# Designing a minibinder against a MerR family regulator

The target is a MerR family transcriptional regulator from Aneurinibacillus aneurinilyticus, or possibly one domain of it. The binding site is a mostly helical surface, bordered by loops and strands, and the binder is a 64-residue miniprotein with three helices.

Target sequence: MHTYTAKQITDILQSEGQNINLRTVRYCTQIGILPPLELVGNKRVYTDHHLYYIRAVLTLAKTGESLASIQEKLQSLSLEAIKKISEQMPLYHSERVLENQTHKISED

Starting binder: MSKQERINKIQDQFDSYLKKVTGVSADDDDDDAAAAAAAKKKLKENSEIALSFLERLLRLILSN

Predicted complex (target, then binder):
């Protein structure tokens, strides 16, 4: 299990093409849509679990689902189900770009 | 207005709202657990508005 700071979480998501900043990662924490932070020594840290949750939130929000509905869904789903949703984030972005280029080429 | 300026404006509004509702303007701190618990309880009572701010912010971020 890897541990992260909020900045490291932000850097990972930005490297995946998300226009998310540190303030927004902290909002997700403060609102309580993520699991509780882990205590390692005397510091609260993020884990791989939190990264899966943030990716799942972004994936579901992109489909238009409300944050209230997303919060309830994340509370009821298994970690495996959440991880599966989280894996759709990069593919969803890539498929949208490729699909648009294919569509425009066929019209010409 | 640029997409980043729109994001910043929503974030400034969200920060003001959270500060008003919770009385906490910085990182939650382990050493102040009683105050943090009271802040989280007050935010929970007003969570619909807070979720609306985050939802607006995420939709803008995701629009690319």
């Amino acid at each position: 299990m890897h541990t992260y700071t909020a900045k490291q979480i932000t850097d990972i998501l930005q490297s995946e093409g998300q226009n998310i900043n540190l303030r927004t990662v902290r909002y997700c924490t403060q609102i309580g849509i993520l699991p509780p932070l882990e205590l390692v020594g005397n510091k609260r840290v993020y884990t791989d679990h939190h990264l899966y949750y943030i990716r799942a939130v972004l994936t579901l929000a992109k489909t238009g689902e409300s944050l209230a509905s997303i919060q309830e869904k994340l509370q009821s789903l298994s970690l495996e189900a959440i991880k599966k949703i989280s894996e759709q984030m990069p593919l969803y972005h890539s498929e949208r770009v490729l699909e648009n280029q294919t569509h425009k080429i066929s019209e010409d | 207005m640029s997409k980043q300026e729109r994001i910043n404006k929503i974030q400034d509004q969200f920060d003001s709202y959270l500060k008003k509702v919770t009385g906490v303007s910085a990182d939650d701190d382990d050493d102040d657990a009683a105050a943090a618990a009271a802040a989280k309880k007050k935010l929970k009572e007003n969570s619909e508005i807070a979720l609306s701010f985050l939802e607006r912010l995420l939709r803008l971020i995701l629009s690319n």

Nothing here is measured in a lab: the structures and the outcomes are all computed. Each variant adds binder mutations to the running best, which begins as the starting design.

Variant 1. Is L58Y/L62R predicted to bind less well than the running best? In binder helix 3, L58 rests on target L67, and L62 lies against target L58, A61 and K62. Prediction: yes, far less well. The model finds no reliable placement for this binder. Greater bulk and polarity may suit this largely nonpolar patch poorly, but neither mutation can be singled out. The starting design stays.

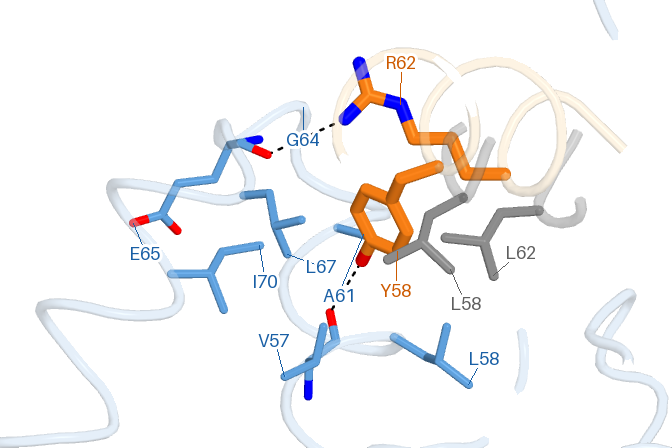
L58Y/L62R near target V57, L58, A61 and L67, with old side chains in gray, new ones in orange and target residues in blue. The close-ups each come from a single predicted structure, whose polar contacts are dashed; only those that persist from model to model count as bonds in the text.

Variant 2. Does K40E/L51M cost any predicted binding? Binder K40, in helix 2, has no lasting contact, while L51, in helix 3, touches target I31, L67 and A68. Prediction: no, it gains binding. E40 meets target Q30 and forms a salt bridge with R44, and M51 keeps I31 and L67. Binder A33 also gains a backbone hydrogen bond with target N42. An acid plausibly suits the nearby arginine better than lysine does, though the methionine may contribute too. Both mutations carry forward.

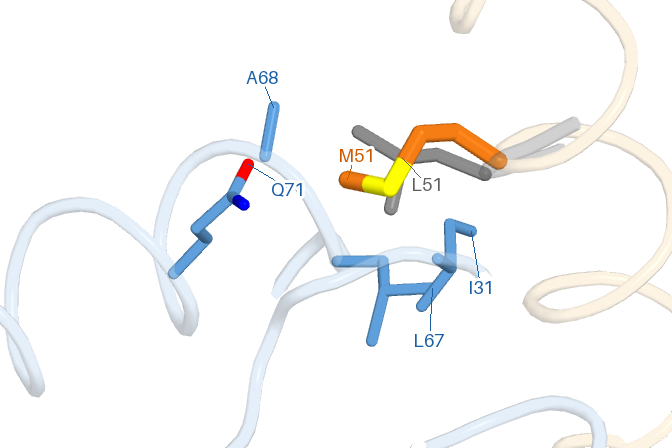
L51M beside target I31, L67, A68 and Q71.

Variant 3. Is N64Q a stronger or weaker binder in the model? N64, the binder's last residue, only grazes target K62. Prediction: neither, about on par. Q64 finds no stable partner, so the longer amide probably has little to do at this loose end. The running best keeps N64.

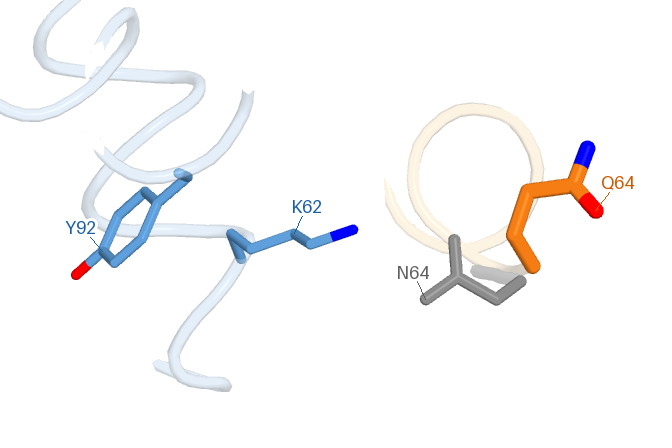
N64Q with target K62 and Y92.

Variant 4. Should we expect F14M/D29A to make a better or a worse binder? Binder F14, in helix 1, leans on target Y27, and loop residue D29 forms a salt bridge with target K43. Prediction: neither; it stays comparable. M14 still covers Y27, while A29 gives up the bridge. This suggests that position 14 need not be aromatic and that the loop's charge pair is dispensable. Neither mutation is kept.

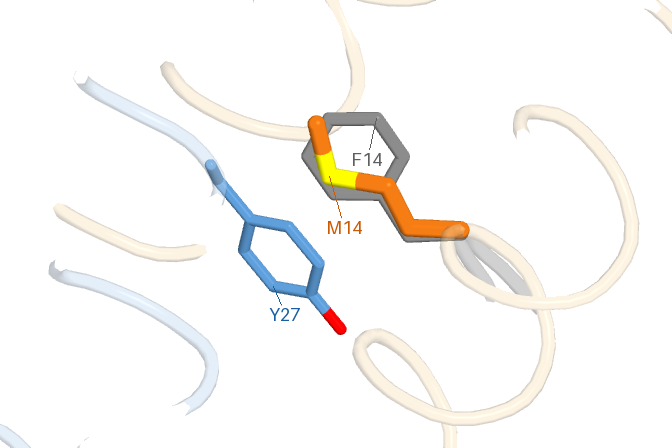
F14M next to target Y27.

Variant 5. Is the computed effect of A33I/R59F on affinity enhancing, neutral or detrimental? Binder A33, in helix 2, touches target N42 and R44 and shares a backbone hydrogen bond with N42. Binder R59, in helix 3, brushes target G64 and S66. Prediction: neutral. I33 extends to target L39 but lacks the hydrogen bond, and F59 makes no lasting contact. Extra nonpolar bulk seems to buy little at these edges, and the running best is unchanged.

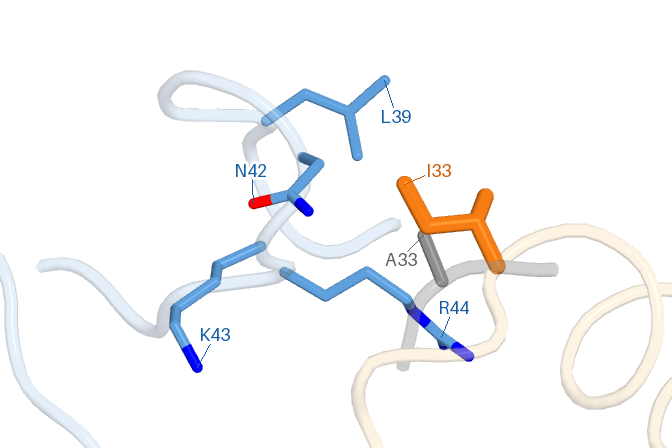
A33I among target L39, N42, K43 and R44.

Variant 6. Does the model have Q11I/F14L binding less well than the running best? In binder helix 1, Q11 hydrogen-bonds to target N21 and T24 and lies against R23 and Y27, while F14 touches Y27. Prediction: yes, much less well. Both replacements still reach Y27, but the bonds to N21 and T24 vanish, as does the salt bridge from binder D12 to target R23. Since position 14 accepts methionine, losing the glutamine's amide is the likelier cause. Both mutations are dropped.

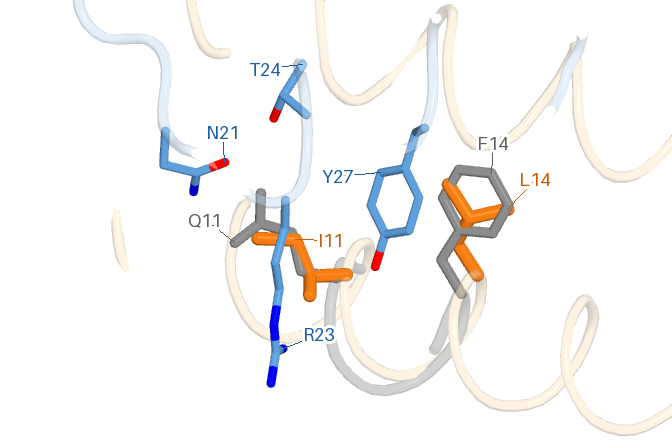
Q11I/F14L facing target N21, R23, T24 and Y27.

Variant 7. Does D29E/L43Y cost anything in modelled binding? Binder D29 pairs with target K43, and binder L43, in helix 2, sits against target Q30. Prediction: yes, binding is lost. E29 has no regular partner, and Y43 only skims target Q30 and I31. Binder A33 and E40 also lose their contacts with target R44. Variant 4 tolerates losing the D29 bridge, so the bulky tyrosine may be unsettling helix 2, though it is not tested alone. The running best stands.

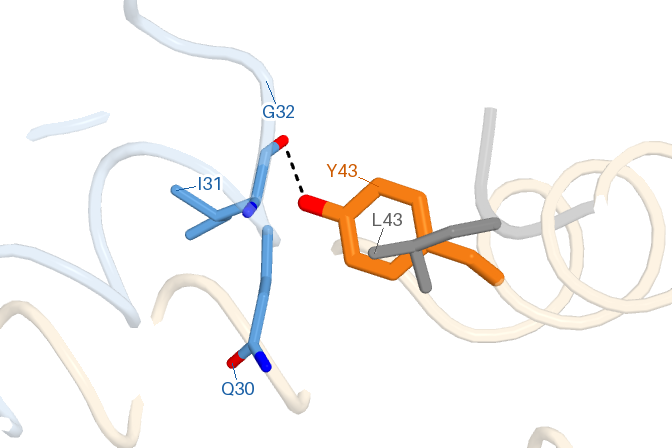
L43Y near target Q30, I31 and G32.

Variant 8. Is L18I expected to bind more strongly or more weakly than the running best? L18, in binder helix 1, packs against target Y27. Prediction: more strongly. I18 touches the same tyrosine. Elsewhere, binder K44 gains contact with target I31, and binder A33 loses its hydrogen bond to target N42. Isoleucine's branching may subtly adjust how the helices sit, but the contacts offer no clear explanation. L18I joins the running best.

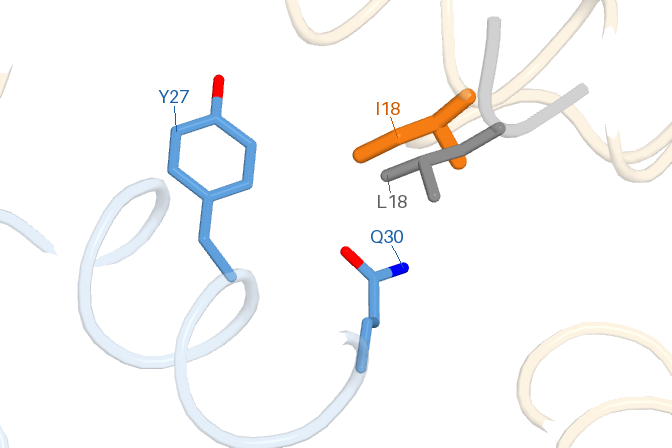
L18I with target Y27 and Q30.

Variant 9. Would K3Y/E55V give a better or a worse predicted binder? Binder K3, in helix 1, hardly reaches target N19. Binder E55, in helix 3, touches target S66 and L67 and hydrogen-bonds to the L67 backbone. Prediction: a far worse binder. Y3 has no stable contact, and V55 touches L67 without the hydrogen bond. Binder Q11 also loses its bonds to target N21 and T24. Removing a polar anchor at 55 may let the binder shift, although K3Y could share the blame. Neither is retained.

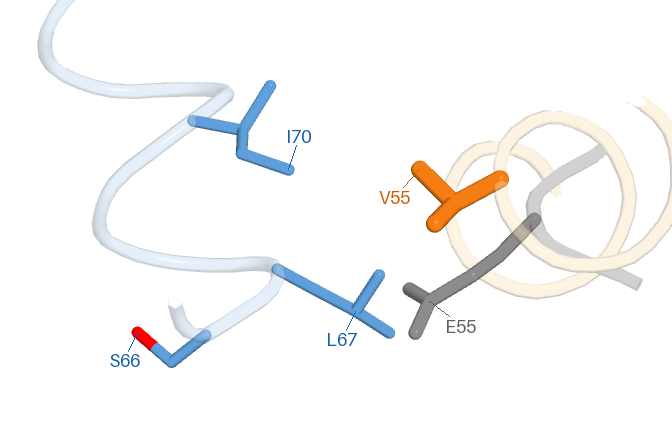
E55V beside target S66, L67 and I70.

Variant 10. How does the model class the effect of I61E on affinity: enhancing, neutral or detrimental? I61, late in binder helix 3, nestles against target N19 and T24. Prediction: detrimental. E61 makes hydrogen bonds with both, yet binder L57 loses target T24 and binder L62 loses target A61. The new bonds probably fail to repay the cost of taking a charge out of water and loosening the neighboring packing. Isoleucine stays.

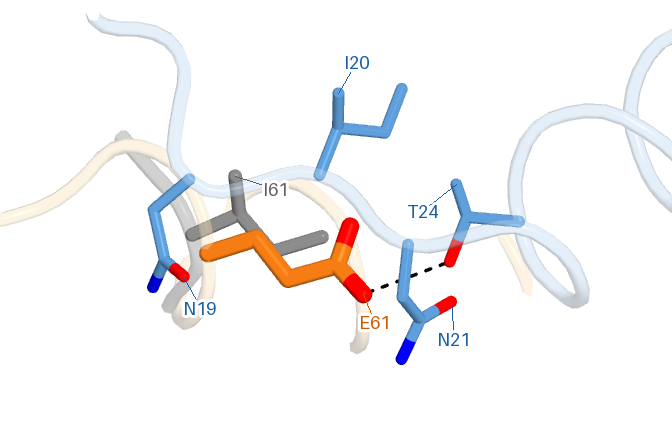
I61E near target N19, I20, N21 and T24.

Variant 11. Is L43F/L57Y expected to bind less well than the running best? Binder L43 touches target Q30, and binder L57, in helix 3, rests on target T24 and Y27. Prediction: yes, by a wide margin. F43 adds contact with target I31, and Y57 hydrogen-bonds to target N21 and T24. Meanwhile, binder Q11 loses its T24 bond and its packing on Y27. The tyrosine may be crowding the glutamine, though the other ring at 43 is also suspect. Both are set aside.

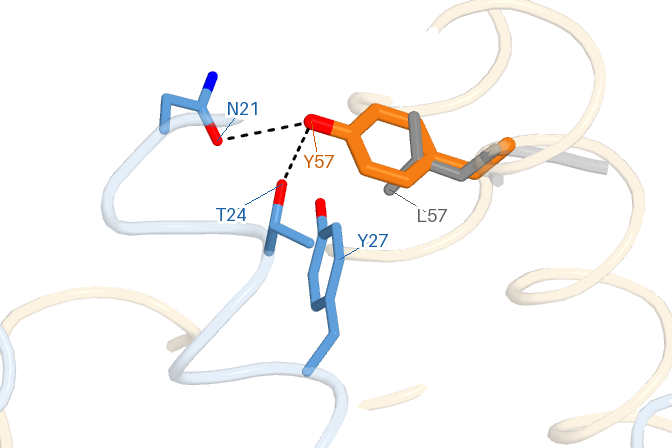
L57Y with target N21, T24 and Y27.

Variant 12. Does N64Q cost any predicted binding now that L18I is in place? Binder N64 has no consistent target contact in this background. Prediction: no cost; binding holds. Q64 makes none either, again suggesting that the terminus lies outside the working interface. The running best is unchanged.

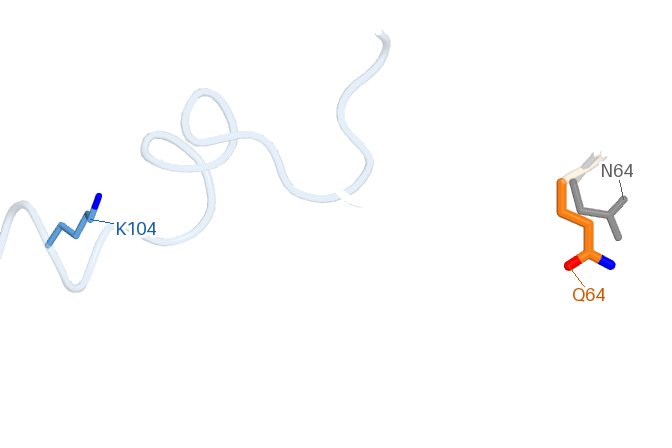
N64Q with target K104.

Variant 13. Is A36L a stronger or weaker predicted binder? A36, in binder helix 2, just reaches target R44. Prediction: neither, roughly level. L36 packs more fully against the arginine, but covering a flexible, charged side chain probably adds little. Alanine stays.

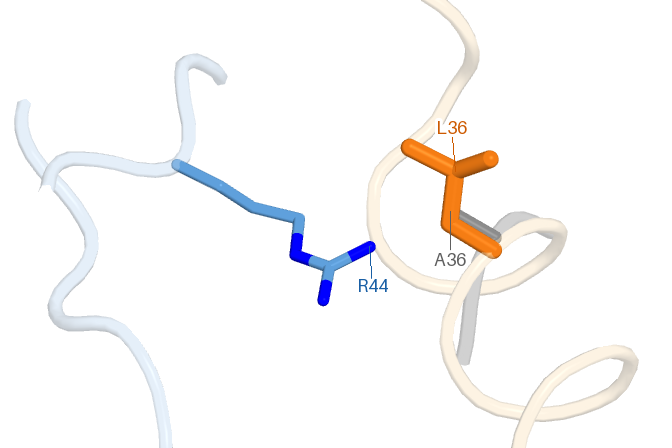
A36L next to target R44.

Variant 14. Does Q11V/K44S make the binder better or worse in the model? Binder Q11 hydrogen-bonds to target N21 and T24 and touches R23 and Y27. Binder K44, in helix 2, lies against target I31. Prediction: much worse. V11 retains only Y27, and S44 scarcely meets target Q30 and I31. As in variant 6, binder D12 loses its salt bridge to target R23 and binder D15 its packing on Y27. The repeat suggests that Q11 organizes this polar network, although K44S may add to the loss. Neither carries forward.

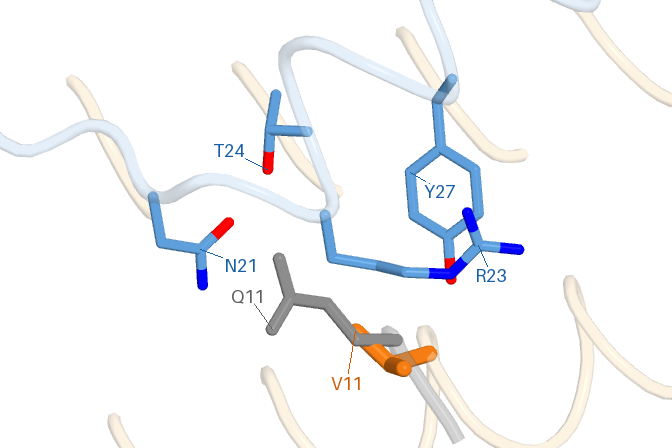
Q11V facing target N21, R23, T24 and Y27.

Variant 15. Is A33E/L57A predicted to be enhancing, neutral or detrimental for affinity? Binder A33 touches target R44, and binder L57 covers target T24 and Y27. Prediction: detrimental. E33 touches R44 without forming a salt bridge, and A57 no longer holds any contact. A gap at 57 is a plausible cause. Together with variant 11, this hints that leucine is about the size that fits, though both tests include a second mutation. The running best stands.

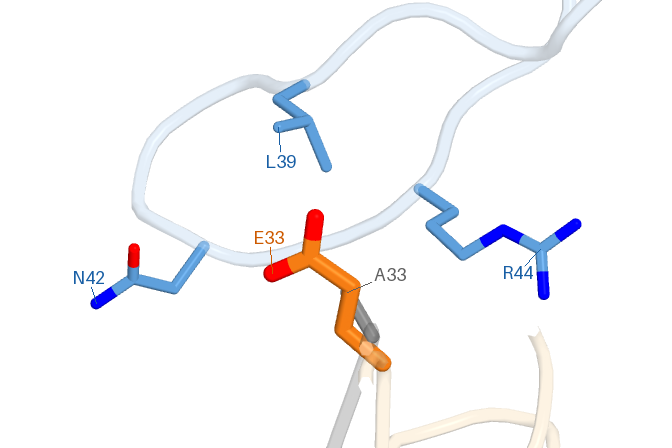
A33E near target L39, N42 and R44.

Variant 16. Does D30E/L58F bind less well than the running best in the model? Binder loop residue D30 now forms a salt bridge with target R26. Binder L58 only brushes target T24, V57, L58, A61 and L67. Prediction: no, it binds better. E30 keeps the bridge and adds packing on R26, while F58 settles against target C28, V57, L58 and L67. The ring seems to fill a nonpolar hollow, though the gain belongs to the pair. If so, variant 1 may suffer from tyrosine's hydroxyl or from L62R, more than from ring size. Both mutations carry forward.

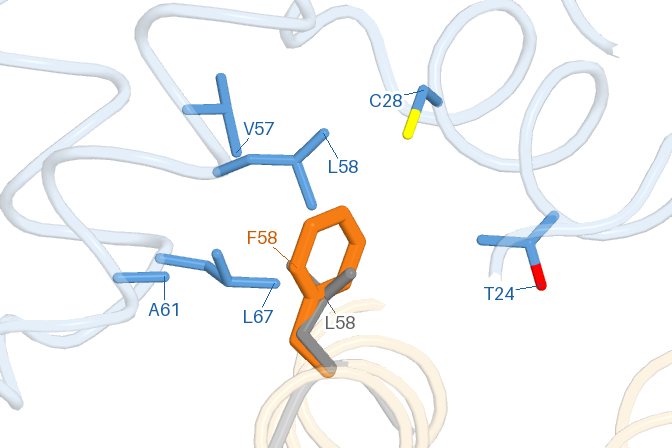
L58F among target T24, C28, V57, L58, A61 and L67.

Variant 17. Does I49T/I61E cost anything in expected binding? In binder helix 3, I49 has no regular target contact, and I61 touches target N19 and T24. Prediction: yes, a great deal. T49 stays off the interface, and E61 again hydrogen-bonds to N19 and T24. The glutamate is unfavorable on its own in variant 10, so it probably drives this loss, while T49 might also disturb the binder's fold. Neither is kept.

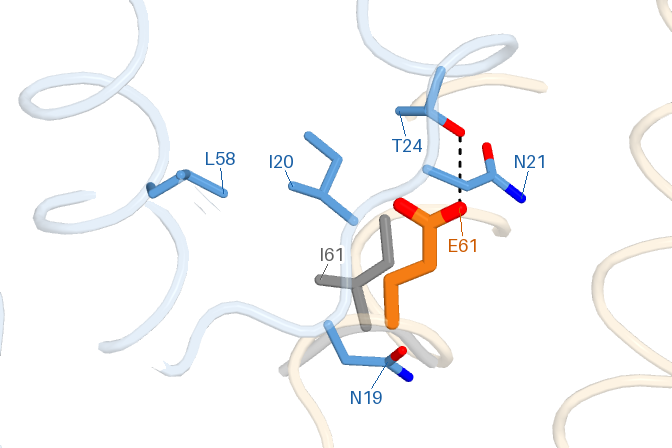
I61E with target N19, I20, N21, T24 and L58.

Variant 18. Is I61E/N64Q modelled as stronger or weaker than the running best? Binder I61 rests against target N19 and T24, while binder N64 has no lasting partner. Prediction: far weaker. E61 forms the same hydrogen bonds, Q64 stays free, and binder L62 loses target A61. N64Q alone is neutral in both earlier tests, which points to the charge at 61. The running best stays.

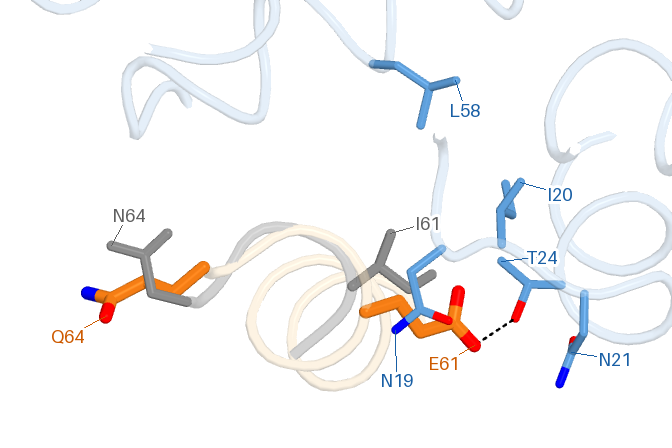
I61E/N64Q, with target N19, I20, N21, T24 and L58.

The best design overall is variant 16, carrying L18I/D30E/K40E/L51M/L58F. It is predicted to bind far better than the starting design, and the model is confident in its interface.

Final binder: MSKQERINKIQDQFDSYIKKVTGVSADDDEDDAAAAAAAEKKLKENSEIAMSFLERLFRLILSN

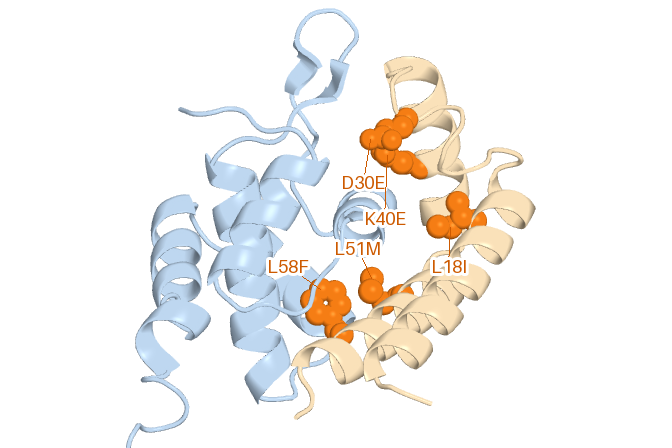
The final complex, with the target in pale blue, the binder in pale orange and side chains that differ from the start as orange spheres.

So what does this target want? The predictions favor a nonpolar face on binder helix 3. M51 and L54 cover target I31 and L67, a medium-sized L57 meets Y27, and F58 fills the space among target C28, V57, L58 and L67. Binder I61 and L62 extend that face, while E55 supplies a hydrogen bond to the target L67 backbone.

On binder helix 1, they favor the amide of Q11 for target N21 and T24, acidic D12 and D15 for R23, and nonpolar residues at 14 and 18 against Y27, with isoleucine preferred to leucine at 18. Binder E30 and E40 complement target R26 and R44, although each arrives with a second mutation.

The clearest thing to avoid is glutamate at binder position 61. On evidence from paired mutations, the predictions also disfavor nonpolar replacements for Q11 or E55, rings at 43, much larger or smaller residues at 57, and the combination L58Y/L62R. Added bulk at binder positions 33, 36, 59 and 64 brings no predicted gain.